Client: How does a binder hold a surface where aromatic rings, which favor burial, lie among carboxylates, which favor water or a polar partner? That is the problem on the PRC barrel domain of ribosome maturation factor RimM from Mesoplasma florum.

The target is: NDNDAFSIFYDLTYYSVVYNKQNGKVIETMFNGNHDLVKVLLENEEKAFWVPLVDVYTNNIDDESRIITLKNIEGL

My starting minibinder, 74 residues long, is: SELADILEGLNPKEQQAAVRHILRLAARIVAEYPTPEVLRTIISIGEDIAEKVNEKQKKRVEEFIELAREALAQ

The predicted pose of the binder on its target:
């Protein structure tokens, strides 16, 4: 009995991503017991990659617009 | 409530993160225990929080409360 109306508050796949002026989307999510992780697919990229949602990789998480602004992800 | 007072004392970035985590927890609880008692409790807590957080967070909390009220009305 999932309540889909509430999923917009806990399911990060409703969020978009911005990195270095590139747009992307969250296509998967997980929680490793300590941090949320999001699998990001950037526009014009063939492969998605996992990003832990921690300060070193996130400039901002805007919950009103549902946009995650990333940084420092080149080495992932 | 004590939770609402704590949230009021946070700077805007900290308050945003705290509210996000609280709403995500509340949504998980409702998904697992969608009972009238749980919904009423979450609405009451949400109303306390909405009165003390900044306008951006208030709007988000009120959106959640509206969904909870709709679920309660079913």
């Amino acid at each position: 009995n999932d309540n889909d109306a509430f999923s917009i508050f806990y399911d990060l796949t409703y969020y978009s991503v911005v990195y270095n002026k590139q747009n992307g989307k969250v296509i998967e999510t997980m929680f490793n017991g300590n941090h949320d992780l999001v699998k990001v697919l950037l526009e014009n990229e063939e492969k998605a990659f996992w990003v832990p949602l921690v300060d070193v990789y996130t400039n901002n998480i805007d919950d009103e617009s549902r946009i995650i602004t990333l940084k420092n992800i080149e080495g992932l | 409530s004590e939770l609402a007072d704590i949230l009021e004392g946070l700077n805007p970035k900290e308050q945003q993160a705290a509210v996000r985590h609280i709403l995500r927890l509340a949504a998980r609880i409702v998904a697992e225990y969608p009972t009238p008692e749980v919904l009423r409790t979450i609405i009451s807590i949400g109303e306390d929080i909405a009165e003390k957080v900044n306008e951006k967070q208030k709007k988000r909390v009120e959106e959640f409360i509206e969904l909870a009220r709709e679920a309660l009305a079913q």

Consultant: Every structure and change in binding here is a prediction, not a measurement. I mark target residues as such; the rest are the binder's. Helices 2 and 4 cover the target's Phe6, Phe9 and Tyr10, while arginines pair with its Asp36 and Asp63. Each design builds on the best so far, the reference, and its edits stay only if it replaces that reference.

Client: What do A31E and N54Q do?

Consultant: They strengthen the modelled interaction, and both enter the reference. Ala31 on helix 2 has no steady partner, whereas Glu31 lies against target Tyr10 and hydrogen bonds to it. That may outweigh the nearby negative charge of target Asp4 and Arg60's lost salt bridge to target Asp63. Loop position 54 stays off the interface, but its contribution cannot be separated.

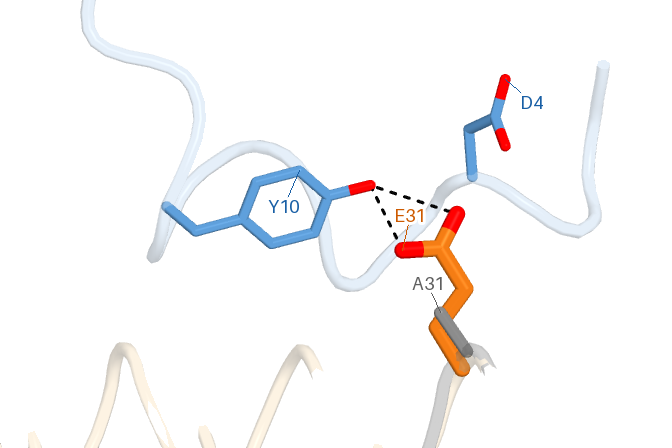
A31E beside target Asp4 and Tyr10, with the old side chain gray, the new one orange and target residues blue. Only one of the repeated predictions is pictured each time, with dashes for its possible hydrogen bonds; the text counts only contacts that most of the models share.

Client: And R20G with A68L?

Consultant: The modelled interaction gets much weaker, with no reliable placement of the binder. In the reference, Arg20 touches target Ile61 and pairs with target Asp63, which glycine cannot do. Glycine may also loosen helix 2, while leucine may crowd the spot where Ala68 meets target Phe6.

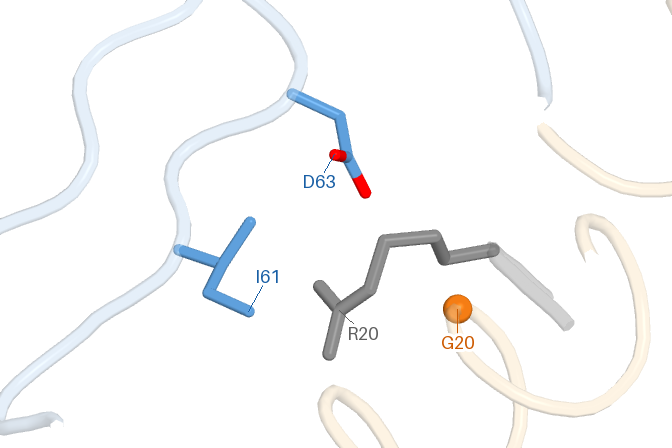
R20G with target Ile61 and Asp63.

Client: How about L25S, E31K and R60M?

Consultant: This design has a weaker modelled interaction and an uncertain pose. Leu25 has no target contact to lose, but Glu31's hydrogen bond to target Tyr10 is at risk, and methionine removes Arg60's positive charge beside target Asp63. Either could matter.

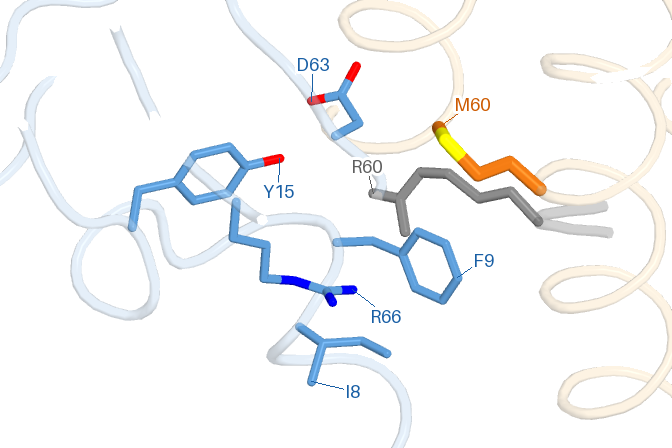
R60M among target Ile8, Phe9, Tyr15, Asp63 and Arg66.

Client: What comes of R20E, E31F and R60K?

Consultant: A much weaker modelled interaction, too unsettled to show new contacts. Glu20 puts an acid where arginine pairs with target Asp63, so repulsion is plausible. Phe31 also gives up the side-chain hydrogen bond to target Tyr10, and Lys60 keeps its charge with less reach.

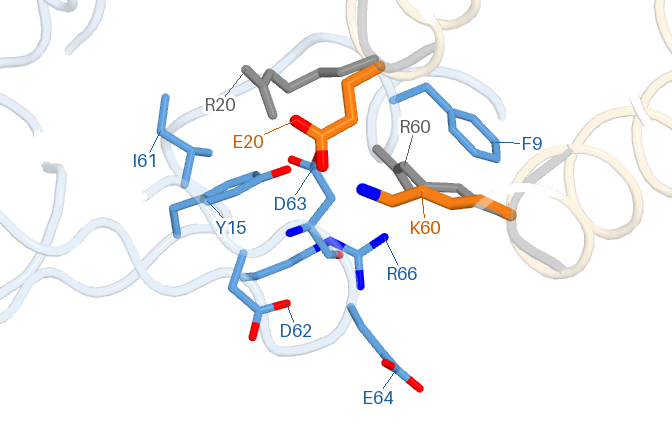
R60K and R20E laid onto the earlier pose, near target Phe9, Ile61 and Asp63.

Client: Suppose the edits are R20V and L67P.

Consultant: The modelled interaction weakens greatly, and no dependable pose emerges. Valine cannot replace Arg20's salt bridge. Leu67 rests on target Phe6 and Phe9, and proline, lacking a backbone amide hydrogen, probably distorts helix 4 there.

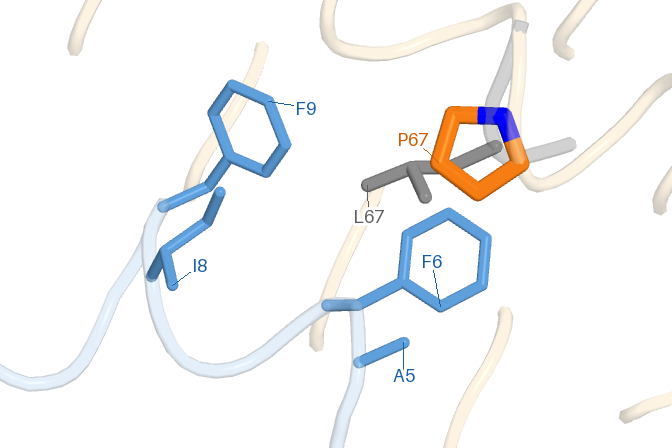
L67P laid onto the earlier pose, with target Ala5, Phe6, Ile8 and Phe9.

Client: What about L25E, K58R and E62L?

Consultant: The modelled interaction gets much stronger, making this the reference. None of these positions, on helices 2 and 4, steadily touches the target before or after, so their contacts don't explain it. The binder does shift: Lys13 pairs with target Asp55, Gln16 hydrogen bonds to target Asp63, and Arg20 trades the target's Ile61 and Asp63 for its Tyr10, Leu12 and Asp36. The effect may be indirect.

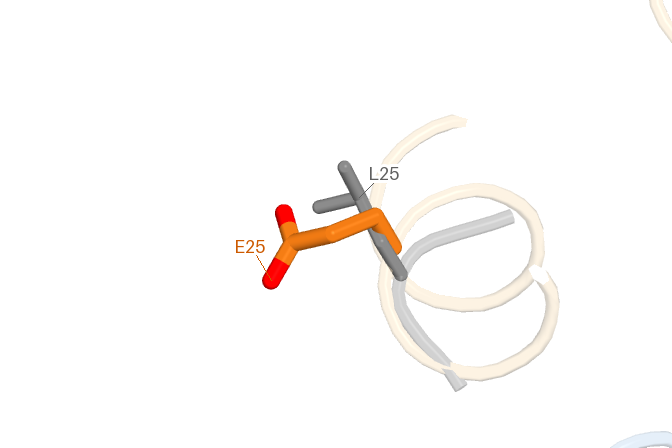
L25E, with the old binder laid onto the new pose and no target residue close enough to draw.

Client: How do A27I, V30W and K59N fare?

Consultant: They leave the modelled interaction weaker. Ala27 fits against target Phe6 and Tyr10; in a shifted pose, Ile27 meets target Phe6 and Ser7. Trp30 leans on target Phe6, which valine only grazes, but Asn59 loses lysine's salt bridge to target Glu64. The added bulk apparently fails to repay those losses.

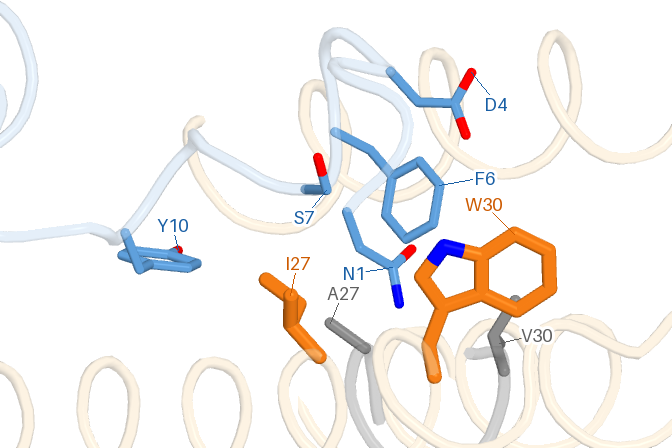
A27I and V30W near target Phe6, Ser7 and Tyr10.

Client: And E63Y together with F64E?

Consultant: The modelled interaction is far weaker, and the binder's position is unclear. On helix 4, Glu63 contacts target Phe9, and Phe64 contacts target Phe6 and Phe9. Burying a carboxylate against those rings is likely costly, though Tyr63 may contribute.

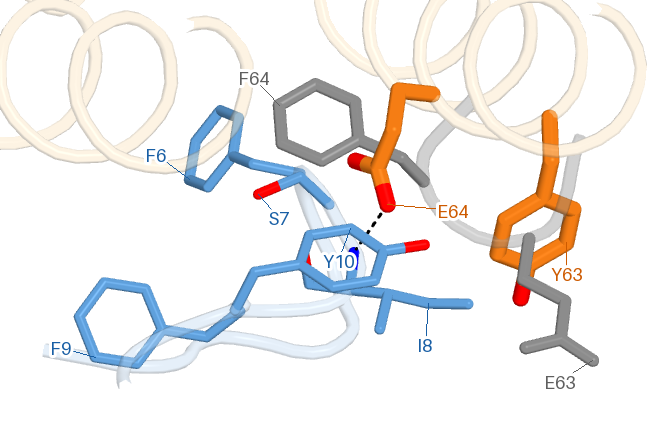
F64E and E63Y near target Phe6, Phe9 and Tyr10.

Client: What happens with R20F and L23E?

Consultant: They weaken the modelled interaction sharply, leaving no trustworthy pose. Phenylalanine cannot reproduce Arg20's salt bridge to target Asp36, and Glu23 puts a charge where leucine lies against target Tyr10. Both seem mismatched to their neighbors.

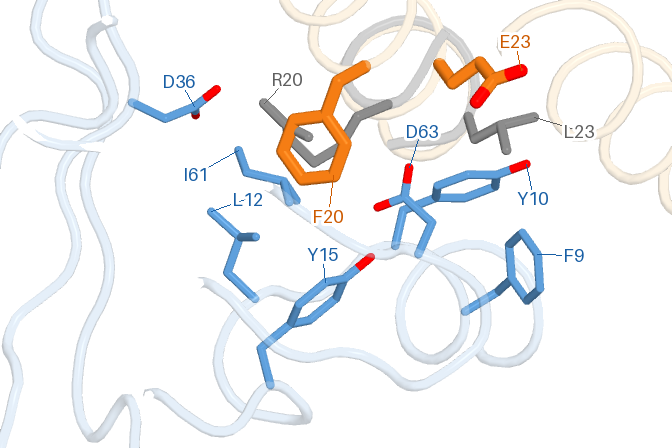
R20F and L23E near target Tyr10, Leu12 and Asp36.

Client: Take Q16L with L67R.

Consultant: The modelled interaction becomes much weaker. Leu16 loses glutamine's hydrogen bonds to the target's Ile61 backbone and Asp63. Arg67 stays on target Phe6 and Phe9 and hydrogen bonds to the backbone of target Ala5, but brings charge into a greasy patch. The pose shifts too, separating Arg20 from target Asp36, so several causes are possible.

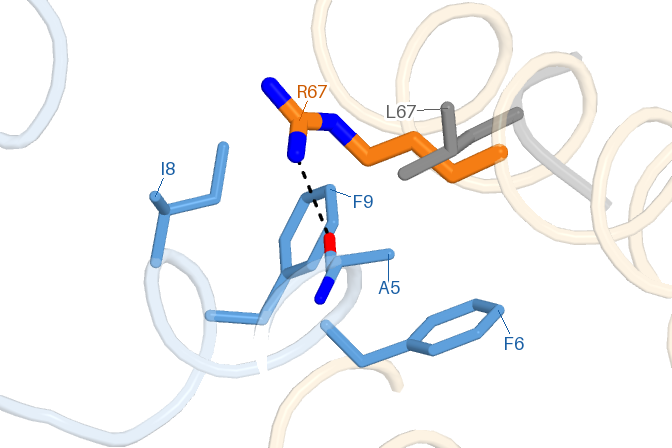
L67R with target Ala5, Phe6, Ile8 and Phe9.

Client: Where do K13L and R60L lead?

Consultant: To a far weaker modelled interaction. Leu13 nestles against target Val54, Asp55, Thr58 and Ile61, but lysine's salt bridge is gone. Leu60 touches target Phe9 and Asp63 without arginine's backbone hydrogen bond to the former or salt bridge to the latter. Nonpolar contact seems a poor substitute beside these acids.

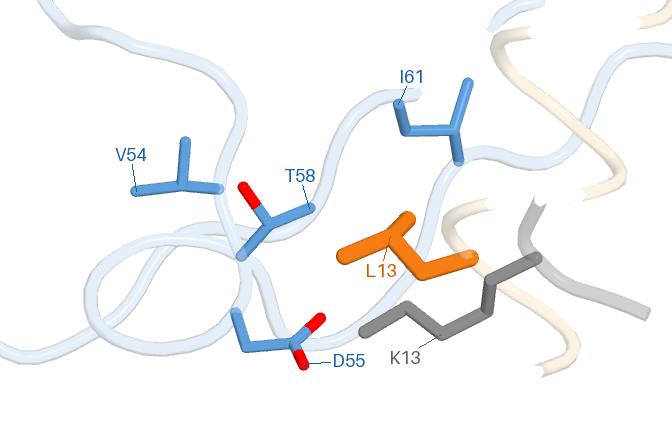
K13L with target Val54, Asp55, Thr58 and Ile61.

Client: What about I6E and L39I?

Consultant: The modelled interaction gets stronger, so both join the reference. They sit on helices 1 and 3, with no steady target contact before or after, and the interface offers no explanation.

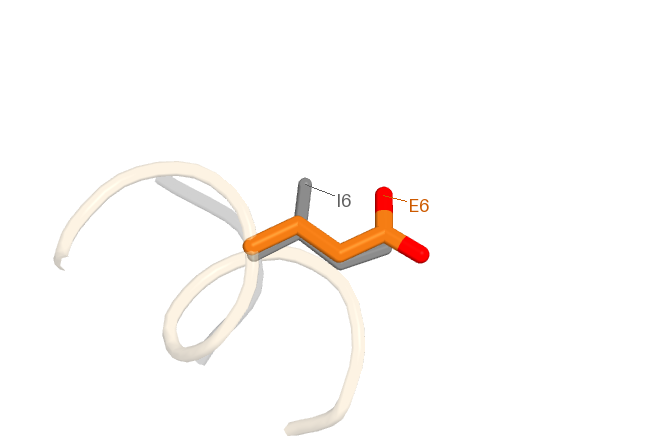
I6E, with no target residue close enough to draw.

Client: How does a design with L3I, Q16K and E63K do?

Consultant: Its modelled interaction is much weaker. Lys16 keeps the hydrogen bond to the backbone of target Ile61 but loses the one to target Asp63. Position 63 still touches target Phe9, and position 3 stays off the interface. The binder shifts, drawing Arg20 off target Tyr10 and Leu12. Extra positive charge apparently isn't enough, even on an acidic target.

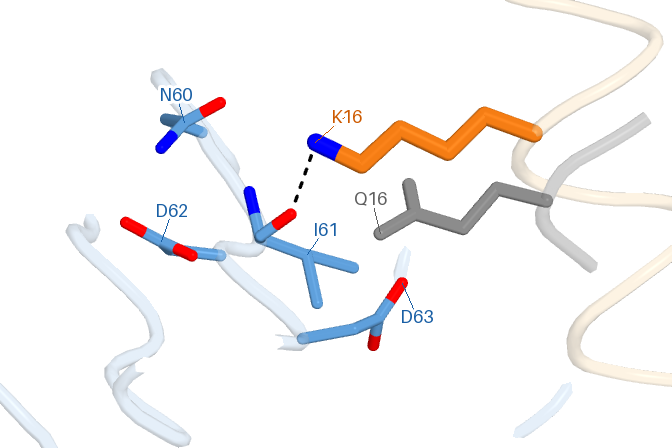
Q16K with target Asn60, Ile61, Asp62 and Asp63.

Client: And H21V with L67V?

Consultant: These give a stronger modelled interaction and a new reference. Val21 drops histidine's hydrogen bond to target Asp36 but stays against target Phe31, and Val67 retains leucine's contacts with target Ala5, Phe6 and Phe9. Arg20 gains a salt bridge to target Asp63 and Arg24 reaches target Phe31, perhaps because smaller side chains let the helices settle.

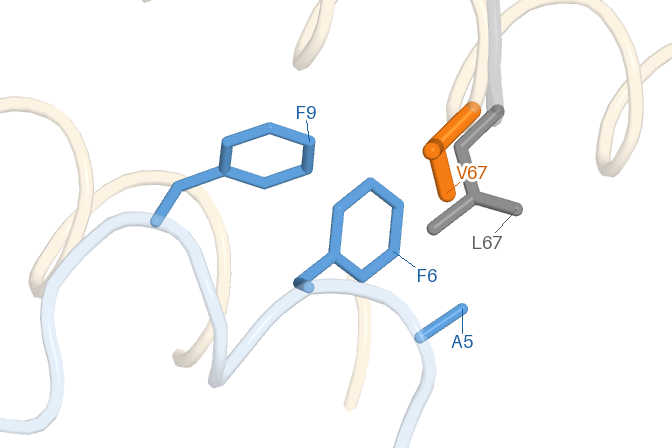
L67V with target Ala5, Phe6 and Phe9.

Client: What do R60V and F64R do?

Consultant: They make the modelled interaction much weaker, and the pose is unresolved. Valine cannot supply Arg60's polar bonds to the target's Phe9 backbone and Asp63, while Arg64 replaces a ring against target Phe6 and Phe9 with a charge. Both losses plausibly count.

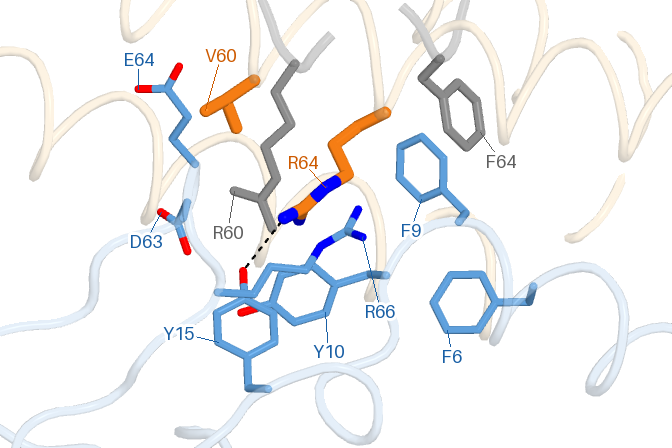
F64R and R60V near target Phe6, Phe9 and Asp63.

Client: And A27F with R60L?

Consultant: The modelled interaction weakens. Phe27 meets target Phe6 and Tyr10 as alanine does, but Val30 loses touch with target Phe6. Leu60 again lacks arginine's polar bonds, and Arg20 also loses its bridge to target Asp63. Depriving that acid of both partners may be the cost.

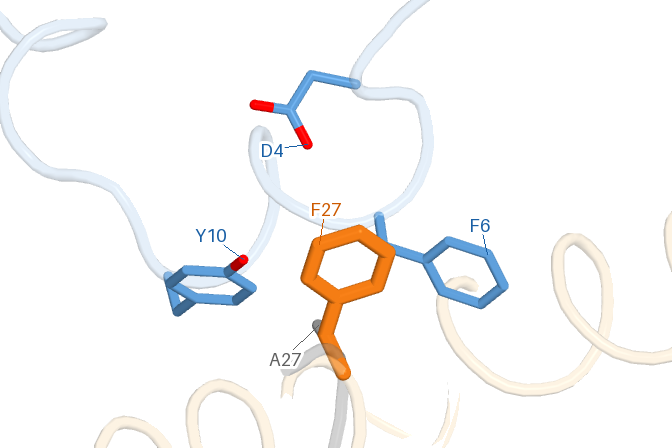
A27F with target Asp4, Phe6 and Tyr10.

Client: Which design is best overall?

Consultant: The one carrying I6E, H21V, L25E, A31E, L39I, N54Q, K58R, E62L and L67V, whose modelled interaction is much stronger than the starting design's.

Its sequence is: SELADELEGLNPKEQQAAVRVILREAARIVEEYPTPEVIRTIISIGEDIAEKVQEKQRKRVLEFIEVAREALAQ

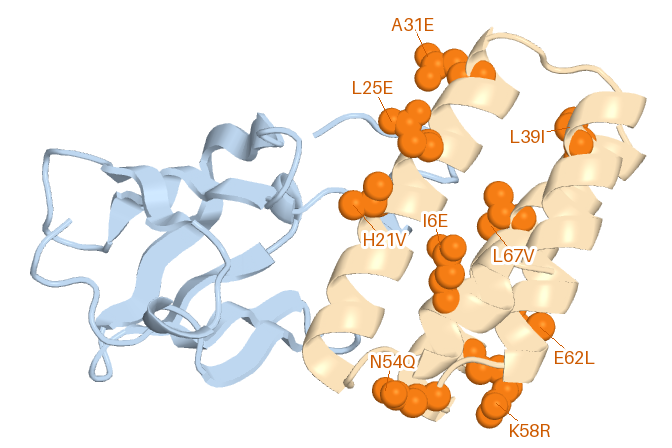
The final complex, with the target pale blue, the binder pale orange and side chains that differ from the start as orange spheres.

Client: So what does this target want from a binder?

Consultant: The predictions favor a nonpolar patch over the target's Phe6, Phe9 and Tyr10, with aromatic Phe64 and compact Ala27, Val30, Val67 and Ala68. Beside it, they favor well-placed positive charges: Lys13 for target Asp55, Arg20 and Arg24 for target Asp36, Arg20 and Arg60 for target Asp63, and Lys59 for target Glu64. Gln16's neutral amide links the target's Ile61 backbone and Asp63, and Val21 covers its Phe31.

They disfavor stripping those polar partners, adding charge or bulk to the nonpolar patch, and putting glycine or proline in the contact helices. Because the edits come in groups, these preferences are inferences. Positions away from the interface also deserve attention, since predicted binding can improve through edits that have no steady contact with the target.